Student: Which surface of the target does this nanobody cover?

Tutor: The target is acyl-[acyl-carrier-protein]--UDP-N-acetylglucosamine O-acyltransferase from Alphaproteobacteria. The binder covers a patch of largely hydrophobic loops and a neighbouring helix rich in basic residues. Every structure and binding effect here is predicted by computation, not measured.

Student: Here are the sequences, numbered sequentially without an antibody scheme.

Target: MNNIHPTAIIEDGAQLGDNVTVGPYSYVGPQVVLNDGVTLISHVWVGGDTTVGENTEISPFAVIGGKNQDLKDKEKKGKLIIGKNNSIREHATMQPGSPDGGNVTRVGDNGLFMIGTHIAHDCQVGNNVIMSNNATLAGHVKVGDRAIIGGLSAVHQFTRIGAHAMVGGMCGIARDVIPYSLISFNVLEGVNIVGLKRRGFSLETINTLRLAVGEIFNGDGTLSDRVAKVAETYRDCEPVQEIVTFMQTDYKRGFMHPKTAE

Starting binder: QVQLQESGGGLVQPGGSLRLSCSASGSTGNIIDMGWYRQALGKQRELVANIESSGTTVYIDSVKGRFTISRDNAKNMVYLQMNSLKPEDTAVYFCNALTIDDSGFVPFTEYWGQGTQVTVSS

Structure prediction before any mutation:
């Protein structure tokens, strides 16, 4: 049984699943799909060609599926696909894709998108992602599973944030962040030990990651040479192989580096 | 600030069961996961189980199938049901909570309880 407040506006064409709640003064556009158990608490605007997955909860004054801000996109016909079990907090904004990015913005499952967060056009955001207050993704950003982006941090367009990475607050991220890493003050500080520990990684695996990351960014040869050597040296450590694959494929930016010692 | 209080520890025979409880109080709105760690005499503290607010769980291999973590978000409680206990499970068990910081350079803070002793006598 759906619970639709009398002040809500649901346009003809909108598709609502079972047990959907649309709270007071909320708007649901004609191309929107709200799957089972979705809750719009109150004062929520959902429009555009947007699909919201099961049990996702959207807080007041969020604008989901509003026109993207890509000035080259004249038609504004892109899609926004949001997965299951997300918590999308007050004033959050998520915008549909554009022709340059394949017309789709995707957000996975089980995420927490805190107050004032922004996901621009054509972003590909994984599962169990946390974006703290006012964290901002520019267009075409990819965020791996279980990454955390600290408050007031901004991620430049076409940048990748690797799985399990943690970006500290108030960072400007203009280069790819490798998986499992910790970024603070816009430099790679090391491995995300706190996050990995609570996700069940052994101290041995975490130490291996620390050694591998150190060998990637220090020593003889080119970065590519060192990544290839690390791949061989640590061939039995799957998390290290994930970093290697990330650094050898599908990048458009350089990588975030440790601060150079003097 | 978050305060954590454990209960349910004690002495049990091998094969027995215990249920640990942990309540969180204080500024609990930003807790994103809770879990249990243990520290045996002479050893480093290790994860036992973790549960995210989404319900996603993680267990170390030595307790899979025997221990179950659960969470009551409305009450800010986390529980660890420990079945088929073995002498090697003897340790001080600590409740842990992780909060997400909405500002600052470090995005989260860990909080720890005082610990509760679990002893599995041979």
């Amino acid at each position: 049984m759906n619970n639709i407040h009398p002040t809500a506006i649901i346009e003809d064409g909108a598709q609502l699943g079972d047990n959907v709640t649309v709270g007071p003064y909320s708007y649901v556009g004609p191309q929107v799909v709200l799957n089972d158990g979705v809750t719009l608490i109150s004062h929520v605007w959902v429009g555009g060609d947007t699909t919201v997955g099961e049990n996702t909860e959207i807080s007041p004054f969020a604008v989901i599926g509003g026109k993207n801000q890509d000035l080259k996109d004249k038609e504004k016909k892109g899609k926004l696909i949001i997965g299951k079990n997300n918590s999308i907090r007050e004033h959050a904004t998520m915008q549909p894709g554009s022709p340059d990015g394949g017309n789709v913005t995707r957000v996975g499952d089980n995420g927490l998108f805190m107050i004032g967060t922004h996901i621009a056009h054509d972003c590909q955001v994984g599962n169990n992602v946390i974006m703290s207050n006012n964290a901002t993704l520019a267009g075409h950003v990819k965020v791996g599973d279980r990454a955390i982006i600290g408050g007031l941090s901004a991620v430049h367009q076409f940048t990748r944030i690797g799985a399990h990475a943690m970006v500290g607050g108030m960072c400007g991220i203009a280069r790819d962040v490798i998986p499992y890493s910790l970024i603070s003050f816009n430099v790679l500080e090391g491995v995300n030990i706190v996050g990995l520990k609570r996700r069940g990684f052994s101290l041995e695996t975490i130490n291996t990651l620390r050694l591998a990351v150190g060998e990637i960014f220090n020593g003889d040869g080119t970065l590519s040479d060192r990544v290839a050597k690390v791949a061989e040296t640590y061939r039995d450590c799957e998390p290290v192989q994930e970093i290697v694959t990330f650094m050898q494929t599908d990048y458009k930016r350089g990588f975030m580096h440790p601060k150079t010692a003097e | 600030q978050v305060q954590l209080q454990e209960s349910g520890g004690g002495l049990v025979q091998p094969g027995g069961s215990l249920r640990l409880s942990c309540s969180a109080s204080g500024s609990t709105g930003n807790i994103i996961d809770m879990g249990w760690y243990r520290q045996a005499l002479g050893k480093q503290r290790e994860l036992v189980a973790n549960i995210e607010s989404s319900g996603t769980t993680v267990y170390i291999d030595s307790v899979k199938g025997r221990f179950t973590i659960s969470r009551d978000n409305a009450k800010n409680m986390v529980y660890l049901q420990m079945n088929s206990l073995k002498p090697e499970d003897t340790a001080v068990y600590f409740c842990n909570a992780l909060t997400i910081d909405d500002s600052g350079f470090v995005p989260f803070t860990e909080y720890w309880g005082q610990g509760t002793q679990v002893t599995v006598s041979s």

The first mutant is D33R+L98Q+D102Y. Binder D33 in CDR1 forms a salt bridge with target R198, L98 in CDR3 rests against that arginine, and D102 grazes target N133 and its neighbours. What happens?

Tutor: Computed binding goes sharply down, with no reliable pose. Putting a positive charge opposite R198 is a likely cause, though three substitutions arrive together.

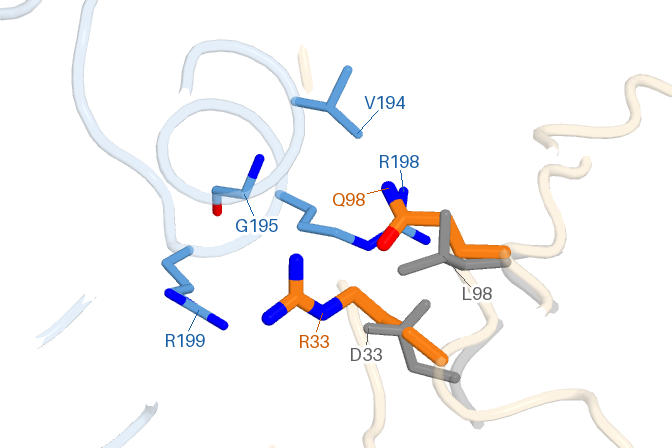
D33R and L98Q, laid onto the parent pose near target V194, R198 and R199, with old side chains gray, new ones orange and the target blue. These views use one predicted model apiece and draw its polar contacts as dashes; the discussion ignores those that don't recur across predictions.

Student: And N50Q? This CDR2 asparagine only brushes target R198.

Tutor: It sends computed binding far down, and the binder's position becomes uncertain. So faint a contact explains little; perhaps the longer side chain crowds the arginine.

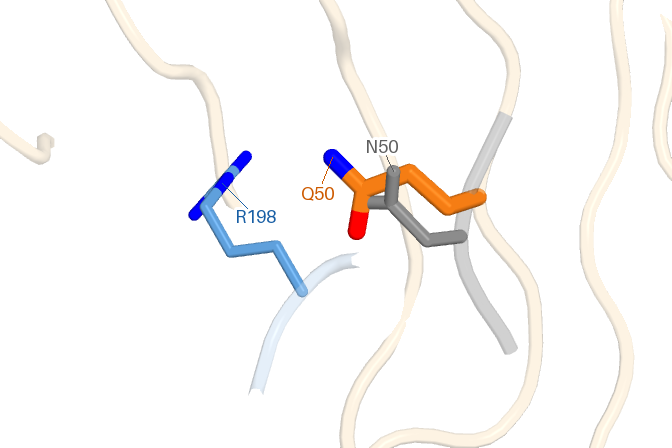
N50Q beside target R198.

Student: In E52N+G104R, binder E52 pairs with target R146 and hydrogen-bonds to N128, while G104 skims target G169 and M170.

Tutor: Computed binding drops steeply, leaving no dependable pose. Either the lost charge pair or the bulk replacing glycine could be responsible.

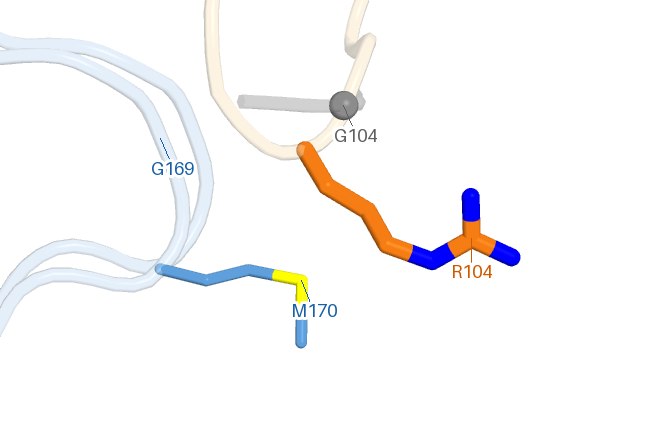
G104R near target G169 and M170.

Student: What about T56Y+V58Q+L98D? Binder T56 lies lightly against target N110, N128 and R146, V58 leans on target R199, and L98 on R198.

Tutor: Computed binding holds about level, in a different pose. Q58 reaches target L203 and the backbone of F201, D98 pairs with target K197, and Y56 finds no steady partner. An acid plausibly suits this basic helix, but the parent sequence stays.

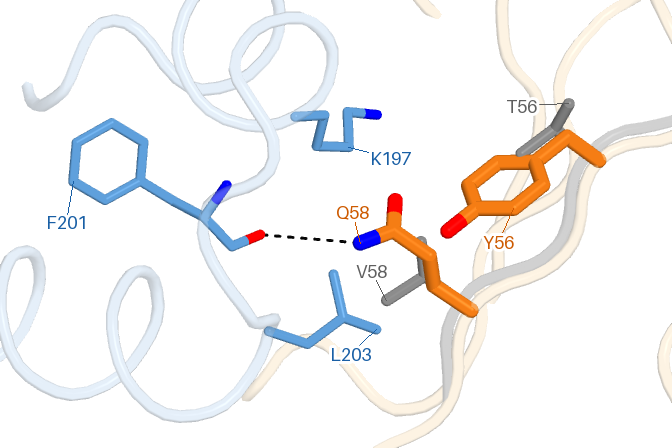
V58Q and T56Y with target K197, F201 and L203, the old binder laid onto the new pose.

Student: Next is N30S+V58L. Binder N30 has no regular contact, and V58 sits against target R199.

Tutor: Computed binding goes down heavily, and no pose is convincing. Leucine may fit poorly at 58, but N30S could also disturb CDR1.

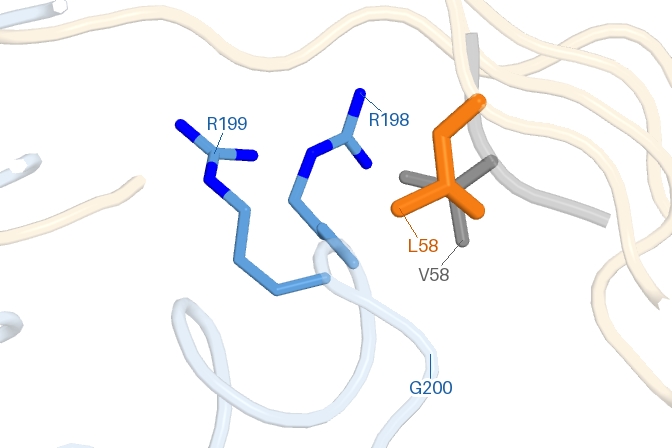
V58L beside target R198, R199 and G200.

Student: How does I32R+T56R+I100L fare? Binder I32 touches target I130, T56 is just within reach of target R146, and I100 meets target M114.

Tutor: There is a large fall in computed binding, with no trustworthy placement. Arginines seem ill suited to a greasy patch and to R146's neighbourhood, though I100L may contribute.

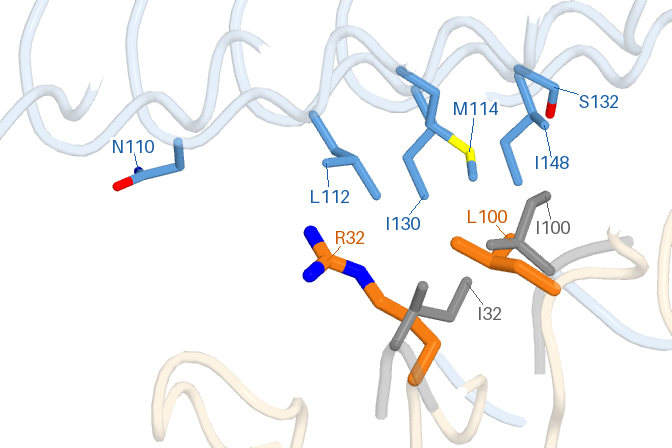
I100L and I32R near target L112, M114, I130 and I148.

Student: D101I changes a binder residue with a backbone hydrogen bond to target S132.

Tutor: Computed binding barely moves. I101 has no lasting contact, so that bond appears dispensable here.

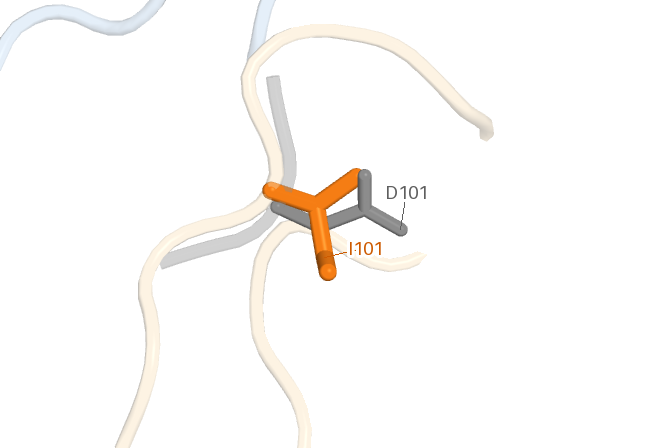
D101I, with no target residue close enough to draw.

Student: And P107E, where the binder's proline lies on target M166 and G168?

Tutor: Again computed binding is about unchanged. E107 makes no steady contact, and binder D33 loses its packing against target R198. The contacts don't explain this tolerance.

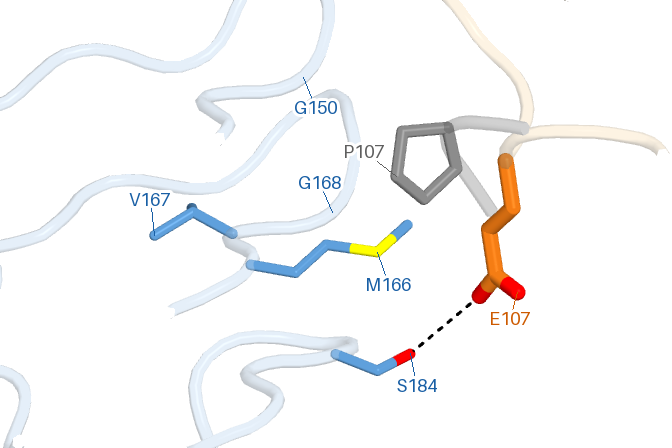
P107E near target G150, M166 and G168.

Student: What does L98R do alone, given that the leucine rests on target R198?

Tutor: Computed binding plunges, and the pose is unresolved. Repulsion from R198 is a reasonable inference, since aspartate was tolerated here in another mutant.

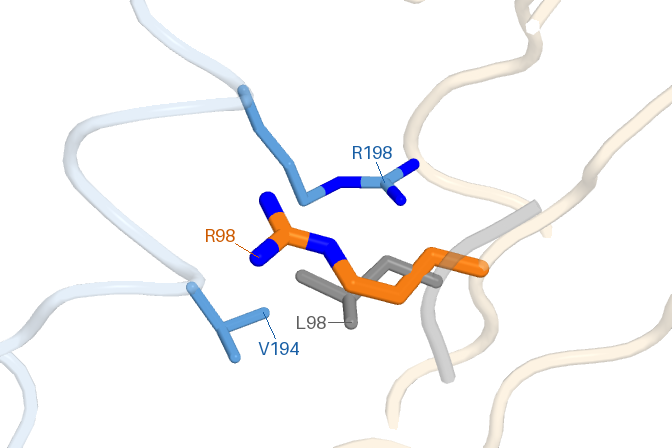
L98R beside target V194 and R198.

Student: E52S+V58Y+P107Q alters the binder residues touching target R146, R199 and M166, respectively.

Tutor: It takes computed binding far down, without a credible pose. Both mutants lacking E52 do this, suggesting its salt bridge matters, although neither isolates it.

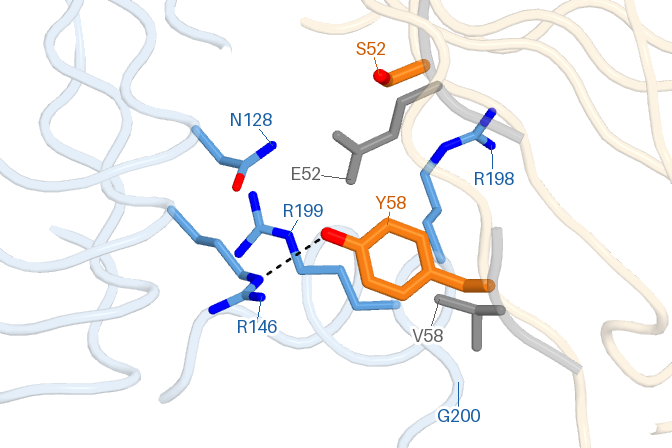
V58Y and E52S near target N128, R146 and R199.

Student: Now S54N+F105S+F108Y. Binder S54 touches target N110. F105 covers target M170 and F185 and shares a backbone hydrogen bond with G169, while F108 lies on target I148 and M166.

Tutor: Computed binding stays much the same. N54 grazes target N110 and N128. S105 still touches target F185 and hydrogen-bonds through backbone to S184, while Y108 meets target M166 and V194 and hydrogen-bonds to N192. New polar contacts may offset lost packing.

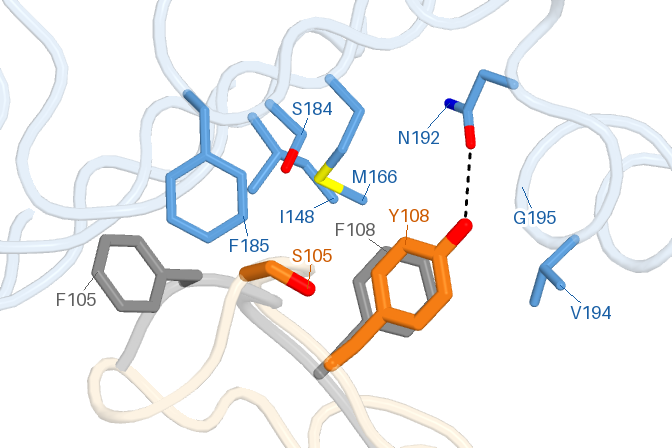
F105S and F108Y among target M166, S184, F185 and N192.

Student: What about F108L, at that same spot on target I148 and M166?

Tutor: Computed binding goes up, and this mutant becomes the parent sequence. L108 keeps both partners, so the contacts don't explain the gain; a smaller, flexible hydrophobe may settle more easily.

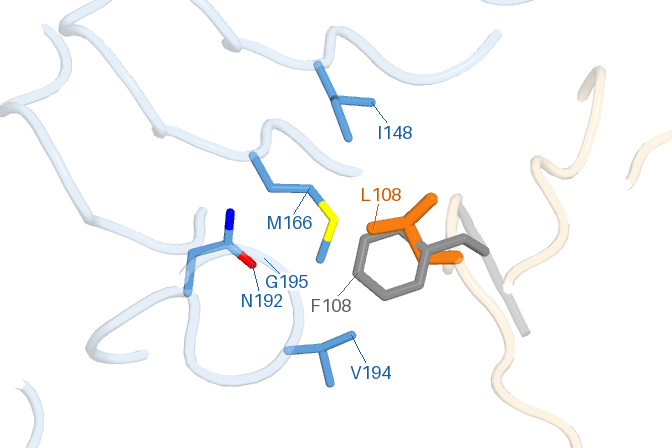
F108L against target I148 and M166.

Student: In S54N+S103I, binder S54 now only brushes target N110, and S103 skirts target G151, L152 and M170.

Tutor: Up goes computed binding, and both substitutions are carried forward. I103 nestles against target L152 and M170, binder G104 gains a backbone hydrogen bond with target G169, and N54 remains peripheral. Added hydrophobic contact is the likelier cause, though it isn't isolated.

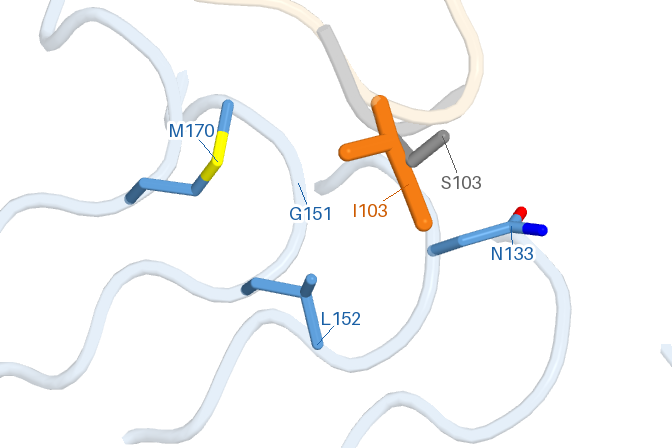
S103I near target N133, L152 and M170.

Student: And L98G+T99V+D102P? Binder L98 leans on target R198, T99 has no steady partner, and D102 now lies on target N133, hydrogen-bonded backbone to backbone.

Tutor: Computed binding rises, making this the parent sequence. P102 keeps that bond and adds target M114, G98 hardly reaches R198, and V99 stays out of contact. The binder loses the G104 bond, D33's packing on R198 and L108's contact with target I148. Proline may hold CDR3 in a useful shape, but the three substitutions share the credit.

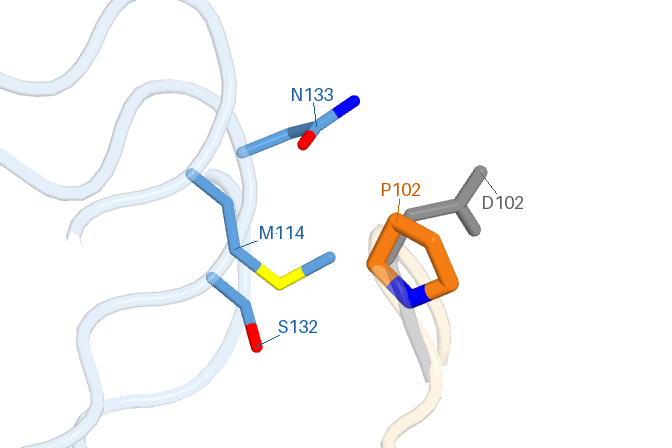
D102P beside target M114, S132 and N133.

Student: What follows from F105I+V106I? Binder F105 still contacts target G169, M170 and F185, and V106 touches nothing consistently.

Tutor: Computed binding is essentially flat, so the parent sequence stands. I105 preserves all three contacts, suggesting a ring is unnecessary, and I106 adds none. Binder G104 regains its bond while D101 loses its own.

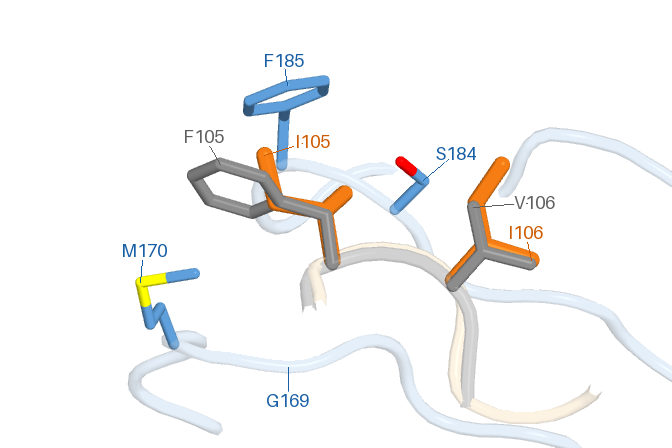
F105I and V106I near target G169, M170 and F185.

Student: I100D+F105S changes that same phenylalanine along with binder I100, which sits on target M114 and I130.

Tutor: Computed binding goes down a long way. D100 keeps M114 and hydrogen-bonds to target S132 but loses I130, and S105 only skims its old partners. Binder D101 loses its bond, and P102 leaves M114. Because F105S was tolerated in an earlier combination, a charge on the hydrophobic patch is the stronger suspect.

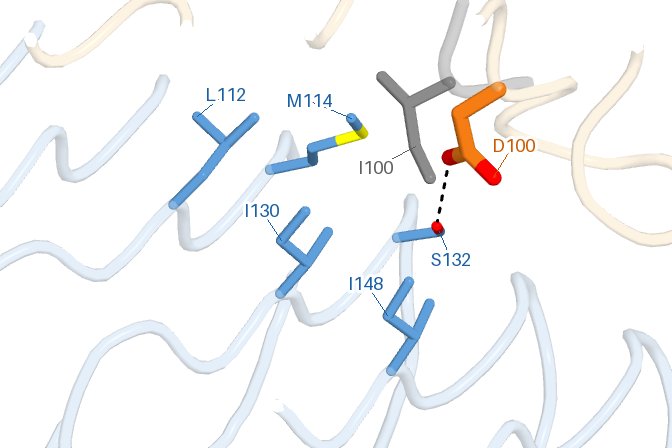
I100D among target L112, M114, I130 and S132.

Student: Then D33E+P102F+E110I? Binder D33 and E110 both form salt bridges with target R198, E110 also touches target V194, and P102 contacts target M114 and N133.

Tutor: The fall in computed binding is large. E33 keeps its salt bridge, but I110 merely rests on R198, and F102 lacks the backbone bond to N133. Those losses probably outweigh gains elsewhere, including a hydrogen bond from binder N50 to R198.

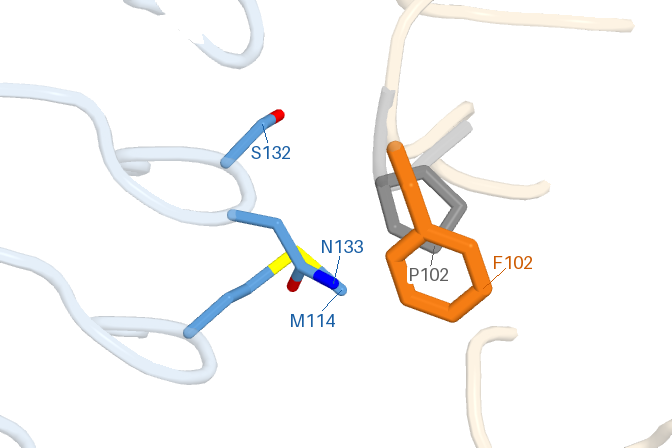
P102F beside target M114, S132 and N133.

Student: Which design comes out best, and what does this target want?

Tutor: The best carries S54N+L98G+T99V+D102P+S103I+F108L. Its computed binding is far above the start, with a confidently predicted interface.

Final binder: QVQLQESGGGLVQPGGSLRLSCSASGSTGNIIDMGWYRQALGKQRELVANIESNGTTVYIDSVKGRFTISRDNAKNMVYLQMNSLKPEDTAVYFCNAGVIDPIGFVPLTEYWGQGTQVTVSS

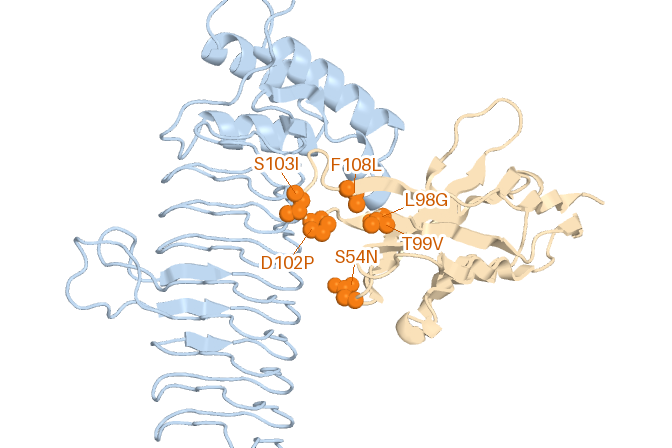
The final complex, target pale blue and binder pale orange, with side chains that differ from the start as orange spheres.

Tutor: The predictions favor acids facing the target's arginines: binder D33 and E110 at R198, supported by a hydrogen bond from N96, and binder E52 at R146. Binder V58 rests on target R199.

Over the loops, they favor hydrophobic side chains: binder I32 and I100 on target I130, I100 and P102 on M114, F105 or isoleucine on M170 and F185, and L108 on M166. Binder I103, which ends up against target N133, belongs to this stretch too. Backbone hydrogen bonds from binder 102 and 105 to target N133 and G169 appear to anchor CDR3, while 101 and 107 tolerate the single substitutions tried.

The predictions argue against arginine near target R198 and against lengthening binder N50. Less certainly, since those substitutions came in groups, they disfavor removing the acids at binder 52 or 110 and placing charge at 32 or 100.